The starting design was an antibody Fv that sat on a YheU family protein from Geomonas mainly through its heavy chain (HC), with a smaller contribution from its light chain (LC). What is described here as an effect on binding was computed rather than measured, as were all the structures.

Target sequence: MIRQLDETDDLEMVDVPYDRLNTETLRSVISEFVTRDWDEMGFYHYTLDEKTDQVMAQLKSGKAKLVFDPLTNSCNIIPVT

Starting design: VH: QVQLVQSGAEVKKPGSSVKVSCKASGGSLLLFRTSWVRQAPGQGLEWMGWIFPLVELINYAQKFQGRVIITADESSNTAYMELNSLKSEDTAVYYCAKSPFNLGGLPDELSNNALDIWGQGTMVTVSS VL: DIVLTQTPLSLPVSLGDQASISCRSSQSLVNSNGNELLHWYLQKPGQSPKLLIYKASNRLSGVPDRFSGSGSGTDFTLKISRVEAEDLGVYFCSQTVSYKRTTFGAGTKLELK

Numbering runs sequentially along each chain, and residues without an HC or LC prefix belong to the target. CDR-H2 lay along the target's N-terminal loop, where HC Glu56 and HC Ile58 paired backbone to backbone with Arg3, and HC Ile58 also with Leu5. Beside them, HC Phe52, HC Leu54 and HC Val55 covered a hydrophobic patch formed by Val16, Leu21 and Phe68, while HC Glu56 and HC Glu74 made salt bridges to Arg20. CDR-H3 reached the strand from Asn73 to Cys75 and the helical residues Val29 and Arg36. CDR-L3 met Leu5, Asp6, Glu7 and Pro70. Each variant was made from the best design so far, the incumbent, and compared with it.

The first variant, HC L103N with HC G104M and HC L110M, was predicted to bind more weakly. HC Leu103 had rested against Val29 and Cys75, the backbone of HC Gly104 had hydrogen-bonded to Arg36, and HC Leu110 had made no lasting contact. The variant could not be placed reliably, but a polar amide plausibly suited that hydrophobic site poorly.

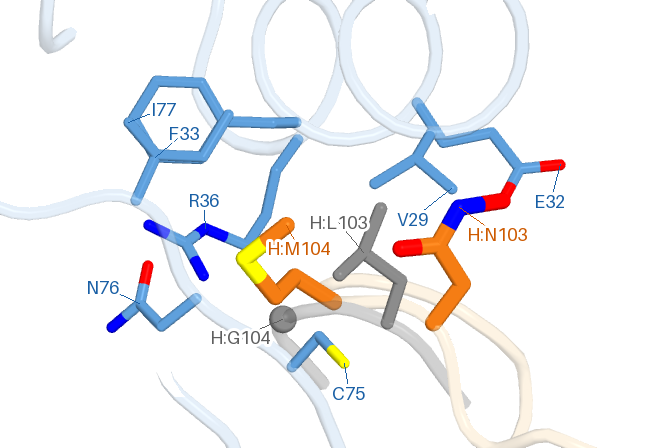
HC G104M and HC L103N near Val29, Arg36 and Cys75, with old side chains in gray, new ones in orange and target residues in blue. In every panel, a dashed line is a polar contact in that particular model; the text follows the consensus of the predictions, so the two can differ.

Pairing HC W50Y with HC V55L gave a variant predicted to bind far more weakly. HC Trp50 had lain against Leu5, and HC Val55 against Phe68. No dependable pose emerged, so neither the smaller ring nor the differently branched side chain could be singled out.

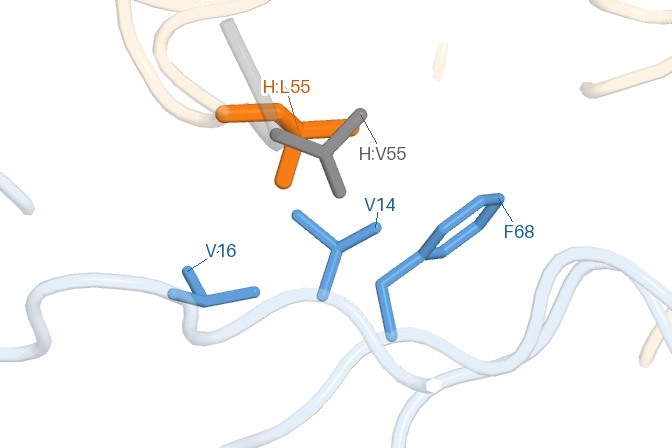
HC V55L beside Val14, Val16 and Phe68.

HC L57V alone was predicted to bind more weakly. The leucine had contacted Arg3 and Leu5, whereas the shorter valine kept Leu5 and exchanged Arg3 for Leu11. In these surroundings the exchange was apparently unfavorable, although the contacts did not show why.

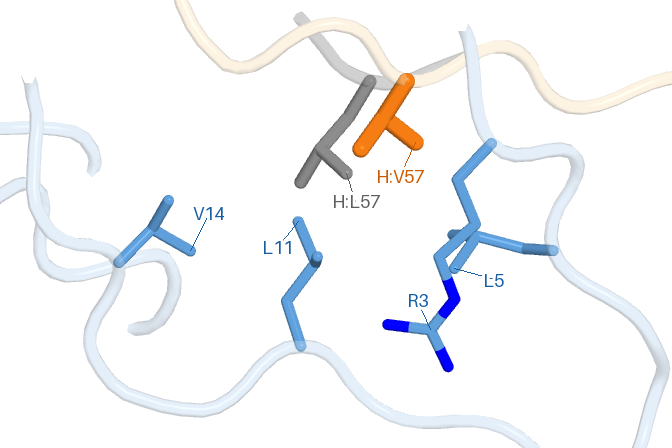
HC L57V among Arg3, Leu5, Leu11 and Val14.

With HC N59T and LC Y99R, the Fv was predicted to bind more weakly. The threonine added a hydrogen bond to the Leu5 backbone, where the asparagine had held no stable contact. The arginine gave up the tyrosine's packing on Leu5 and Pro70, instead meeting Leu11 and Leu71 and bonding to the latter's backbone. CDR-H3 also lost packing on Thr72 and Cys75. The new hydrogen bonds may not have repaid the loss of a ring on a nonpolar surface.

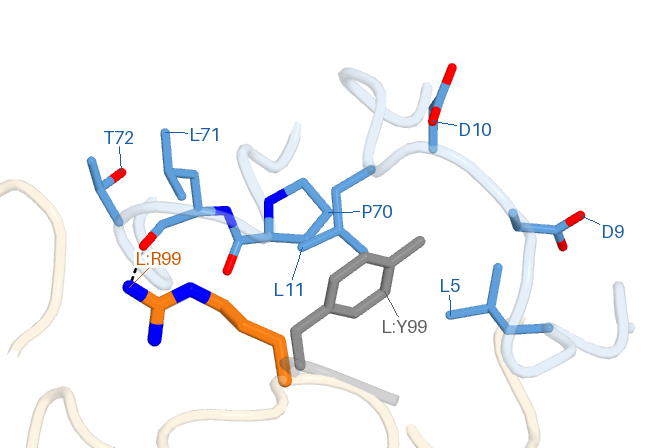
LC Y99R near Leu5, Leu11, Pro70 and Leu71.

HC E56D left predicted binding essentially unchanged. Aspartate preserved the Arg20 salt bridge, the backbone pairing with Arg3 and the contact with Met1 and Ile2. It lost the hydrogen bond to the Met1 backbone and the packing along Arg20, while HC Leu110 gained contact with Asn73 and Ser74. The length of the acid seemed to matter little.

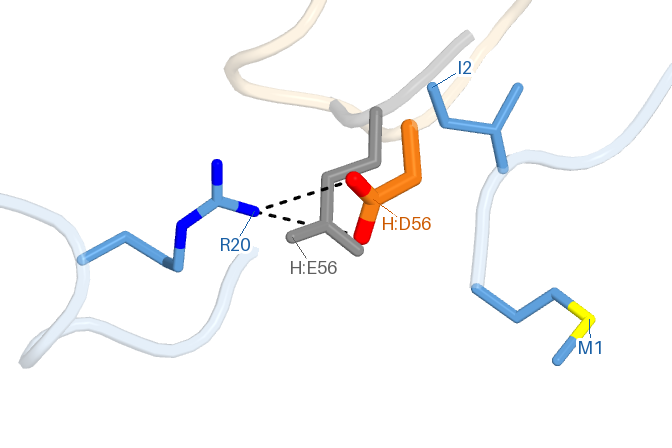
HC E56D with Met1, Ile2 and Arg20.

A variant carrying HC L57K, HC G104D and LC Y99K was predicted to bind far more weakly. Charges replaced the leucine on Arg3 and Leu5, the glycine bonded to Arg36, and the tyrosine on Leu5 and Pro70. The pose became uncertain. Burying charges is costly and offered a possible explanation, though no single edit could be blamed.

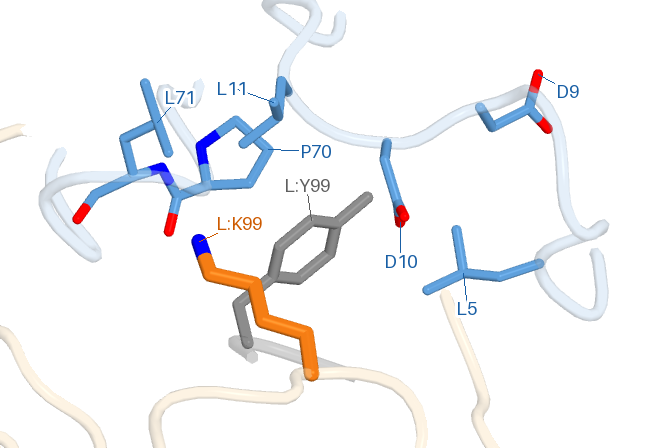
LC Y99K near Leu5, Leu11 and Pro70, with the variant laid onto the earlier design's pose.

The combination of HC L30K, LC S32V and LC N33V was predicted to bind about as tightly as the incumbent. The lysine kept the leucine's contact with Arg20, bonded to its backbone and reached Leu21. LC Val32 settled against Leu71, which the serine had only grazed, while LC Val33 remained as marginal to Thr72 as the asparagine had been. Lost CDR-H3 contacts at Thr72 and Asn73 may have offset these gains.

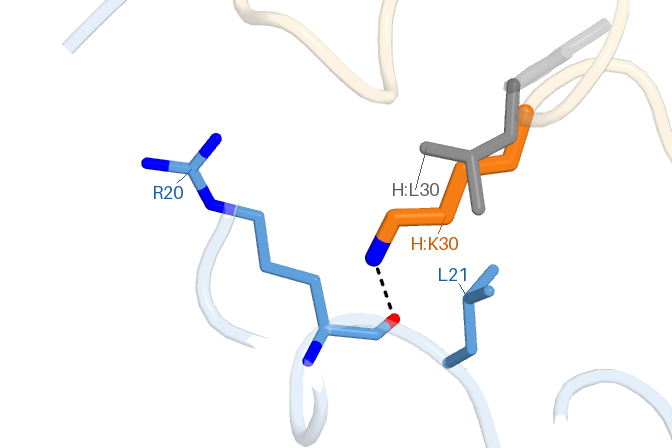
HC L30K beside Arg20 and Leu21.

HC L30I was predicted to bind more tightly and became the incumbent. Isoleucine extended the contact from Arg20 to Leu21, neighboring HC Leu31 came to rest on Leu21 and Val29, and HC Phe101 also reached Val29. HC Phe101 left Phe68 and Asn73, and HC Pro100 lost its hydrogen bond to Asn73. Since lysine had also reached Leu21, the benefit may have come from the wider hydrophobic seating of CDR-H1.

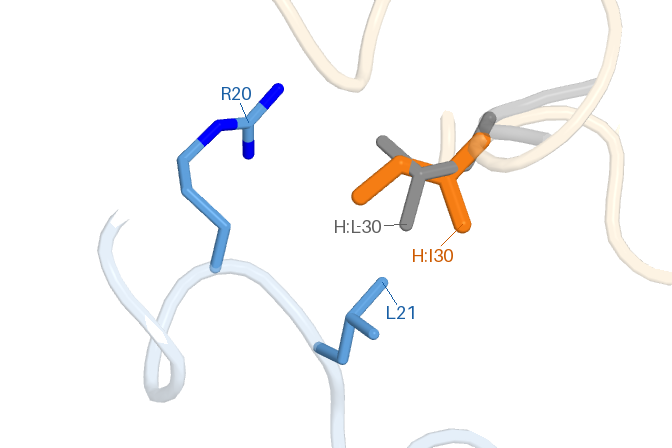
HC L30I beside Arg20 and Leu21.

Together, HC E56W and HC L103I were predicted to bind more tightly, and both were carried forward. Tryptophan surrendered the Arg20 salt bridge and the hydrogen bond to Met1, but kept the backbone pairing and existing packing and added Pro17. Like the leucine before it, HC Ile103 lay against Glu32, Phe33 and Cys75, but it traded packing on Arg36 for Ile77. HC Glu109 gained a salt bridge to Arg36, while HC Asn102 lost a hydrogen bond to the Asn73 backbone. Better nonpolar coverage was a plausible cause, with the credit unresolved between the edits.

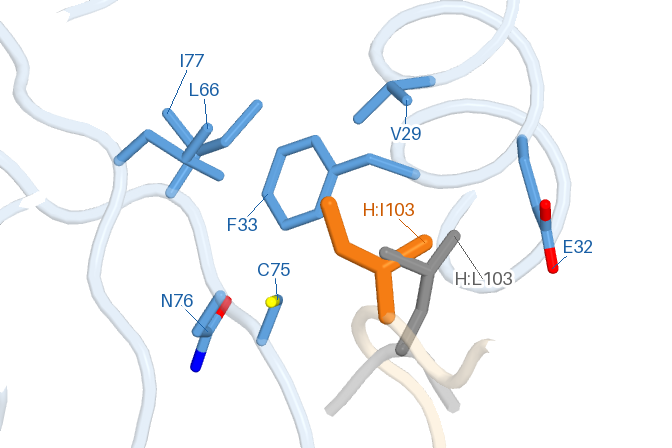
HC L103I among Glu32, Phe33, Cys75 and Ile77.

HC R33M, HC L54Y and LC Y99N produced a variant predicted to bind far more weakly. HC Arg33 had hydrogen-bonded to Asn73, HC Leu54 had covered Val16 and Leu21, and LC Tyr99 had covered Leu5 and Pro70. Without a trustworthy pose, the lost hydrogen bond, crowding by the new tyrosine and removal of the LC ring all remained possible causes.

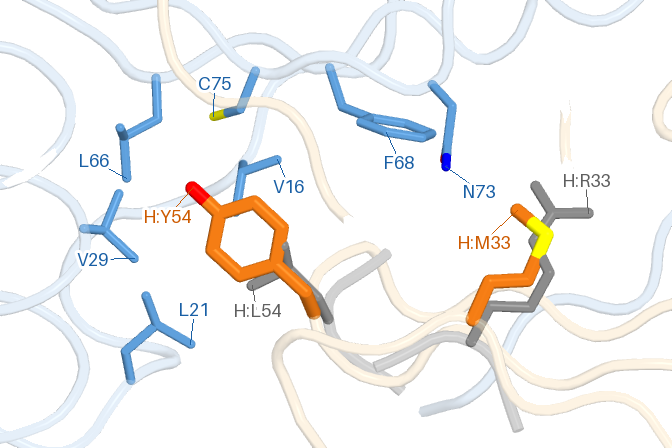
HC L54Y and HC R33M near Val16, Leu21, Phe68 and Asn73.

The variant with HC L31G, HC G105S and HC N113V was likewise predicted to bind far more weakly. HC Leu31 had spanned Leu21, Thr25 and Val29, HC Gly105 had only brushed Arg36, and HC Asn113 had hydrogen-bonded to Asn73. No clear pose was found. Glycine could not have filled the leucine's place, nor valine supplied the side-chain hydrogen bond, and either loss might have contributed.

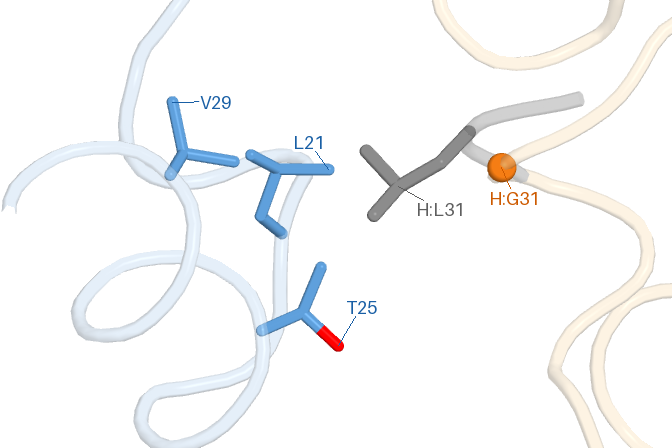
HC L31G facing Leu21, Thr25 and Val29.

Combining HC V55I, HC W56E and HC L57V gave a design predicted to bind more tightly, which became the incumbent. Isoleucine presented a larger surface to the valine's partners, Val14 and Phe68. The restored glutamate gave up Pro17 but recovered the Arg20 salt bridge and the Met1 hydrogen bond, and HC Val57 lay on Leu5 where the leucine had lain on Arg3. HC Asn102 and HC Ser111 gained hydrogen bonds to the backbone at Asn73 and Thr72, respectively, as HC Arg33 and HC Asn113 lost theirs to Asn73. HC L57V had been unfavorable alone, so its effect either depended on its neighbors or was outweighed here.

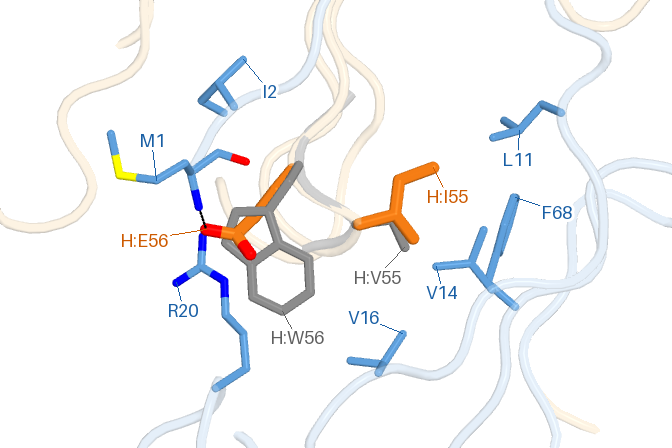
HC W56E and HC V55I with Met1, Val14, Arg20 and Phe68.

HC N102L with HC G104W was predicted to bind far more weakly. Both positions stayed paired with the Cys75 backbone, and the tryptophan added packing on Asn76 and a backbone hydrogen bond to Arg36. However, leucine could not keep the asparagine's bond to Asn73, HC Ile103 came away from Cys75 and Ile77, and HC Leu31 left Leu21. The added bulk may have displaced the loop's hydrophobic anchor.

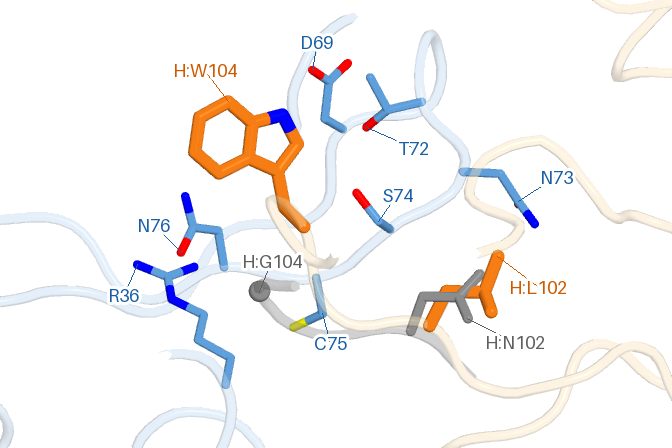
HC G104W and HC N102L near Arg36, Asn73, Cys75 and Asn76.

LC Y99F made no appreciable difference to predicted binding. Phenylalanine retained the tyrosine's contacts with Leu11, Phe68 and Pro70 but not Asn73, and LC Lys100 came off Leu5. The ring, rather than its hydroxyl, appeared to be the useful part.

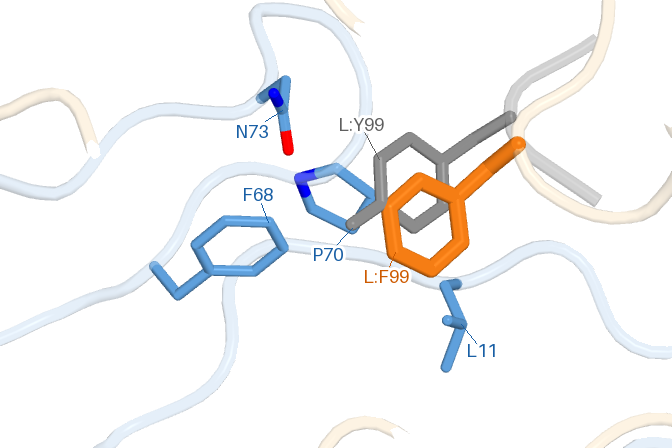
LC Y99F among Leu11, Phe68, Pro70 and Asn73.

When HC N102H accompanied HC I103F, the variant was predicted to bind more weakly. Histidine kept the contacts with Ser74 and Cys75 but lost the Asn73 hydrogen bond. Phenylalanine retained the isoleucine's partners and added Val29, Leu66 and Asn76, yet HC Phe101 lost Val29 and HC Leu31 lost Leu21. The larger ring may have gained its contacts at its neighbors' expense.

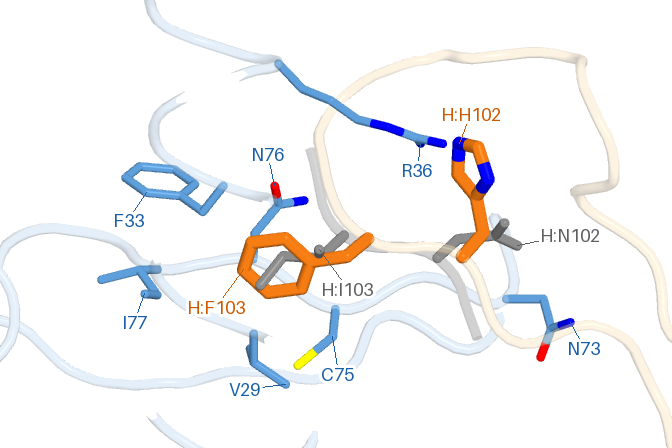
HC I103F and HC N102H near Val29, Phe33, Asn73 and Ile77.

A variant bearing HC F52R, HC F101Y and HC I103V was predicted to bind far more weakly. The arginine stayed on Phe68 and bonded to Asn73, but brought a charge to a hydrophobic patch. The tyrosine abandoned the phenylalanine's seat on Val29 and Cys75 and scarcely reached Asn73. The valine kept Glu32 and Phe33 and gained Val29, but lost Cys75 and Ile77. New polar contacts elsewhere apparently did not compensate for this loss of packing.

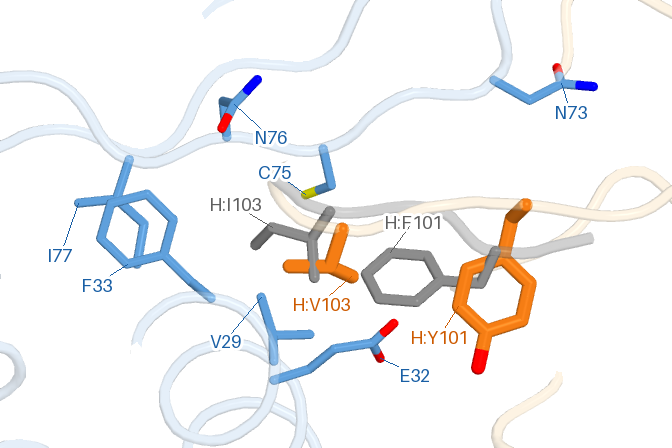
HC I103V and HC F101Y near Val29, Phe33, Cys75 and Ile77.

HC L31Y with LC Y99G was predicted to bind far more weakly. The leucine had fitted against Leu21, Thr25 and Val29, and the tyrosine against Leu11, Phe68, Pro70 and Asn73. The variant had no reliable pose, perhaps because one site was overfilled while the other was emptied.

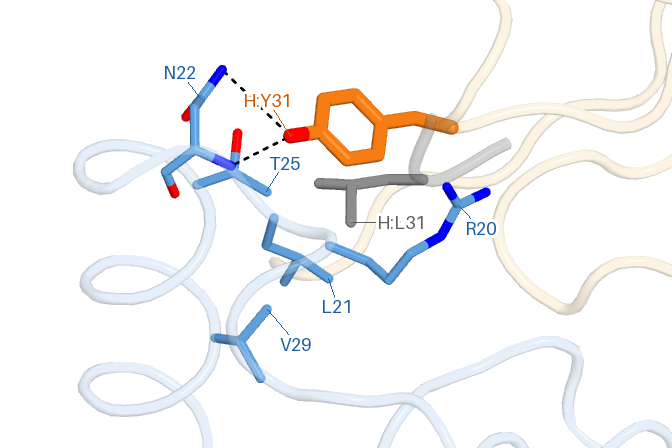
HC L31Y facing Leu21, Thr25 and Val29.

The best design overall therefore differed from the start by HC L30I, HC V55I, HC L57V and HC L103I. It was predicted to bind far more tightly than the starting Fv, and its interface was modelled with confidence.

Final design: VH: QVQLVQSGAEVKKPGSSVKVSCKASGGSLILFRTSWVRQAPGQGLEWMGWIFPLIEVINYAQKFQGRVIITADESSNTAYMELNSLKSEDTAVYYCAKSPFNIGGLPDELSNNALDIWGQGTMVTVSS VL: DIVLTQTPLSLPVSLGDQASISCRSSQSLVNSNGNELLHWYLQKPGQSPKLLIYKASNRLSGVPDRFSGSGSGTDFTLKISRVEAEDLGVYFCSQTVSYKRTTFGAGTKLELK

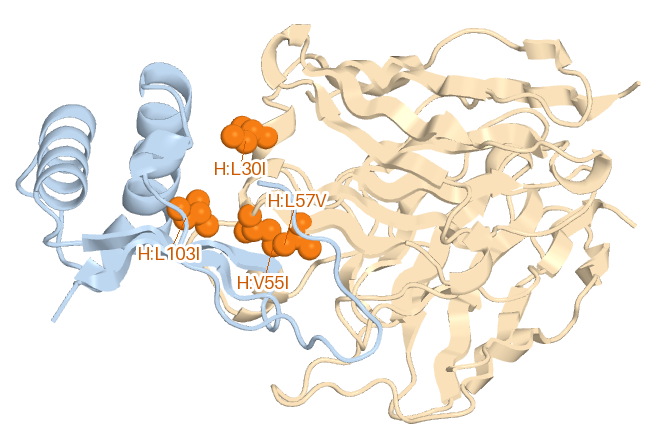
The whole final complex, with the target in pale blue, the binder in pale orange and side chains that differ from the start as orange spheres.

The predictions favored a binder that paired its backbone with the target at Arg3, Leu5 and Cys75 and covered the intervening hydrophobic surface with closely fitted side chains. Branched aliphatic residues suited HC 30 and HC 31 against Leu21 and Val29, HC 54 and HC 55 against Val14, Val16 and Phe68, and HC 103 against Phe33, Cys75 and Ile77. Aromatic rings were retained at HC 50, HC 52, HC 101 and LC 99, where tyrosine and phenylalanine served about equally. Salt bridges to Arg20, Arg36 and Glu7 completed the interface, although an acid at HC 56 was not indispensable.

The predictions also favored keeping asparagine at HC 102 and glycine at HC 104, beside the target's strand. They disfavored variants that put polar or charged groups in place of the main hydrophobic anchors, removed the LC 99 ring, or greatly changed side-chain size at HC 31 or HC 104. Most of these warnings came from combined edits, and so apply less certainly to any one position.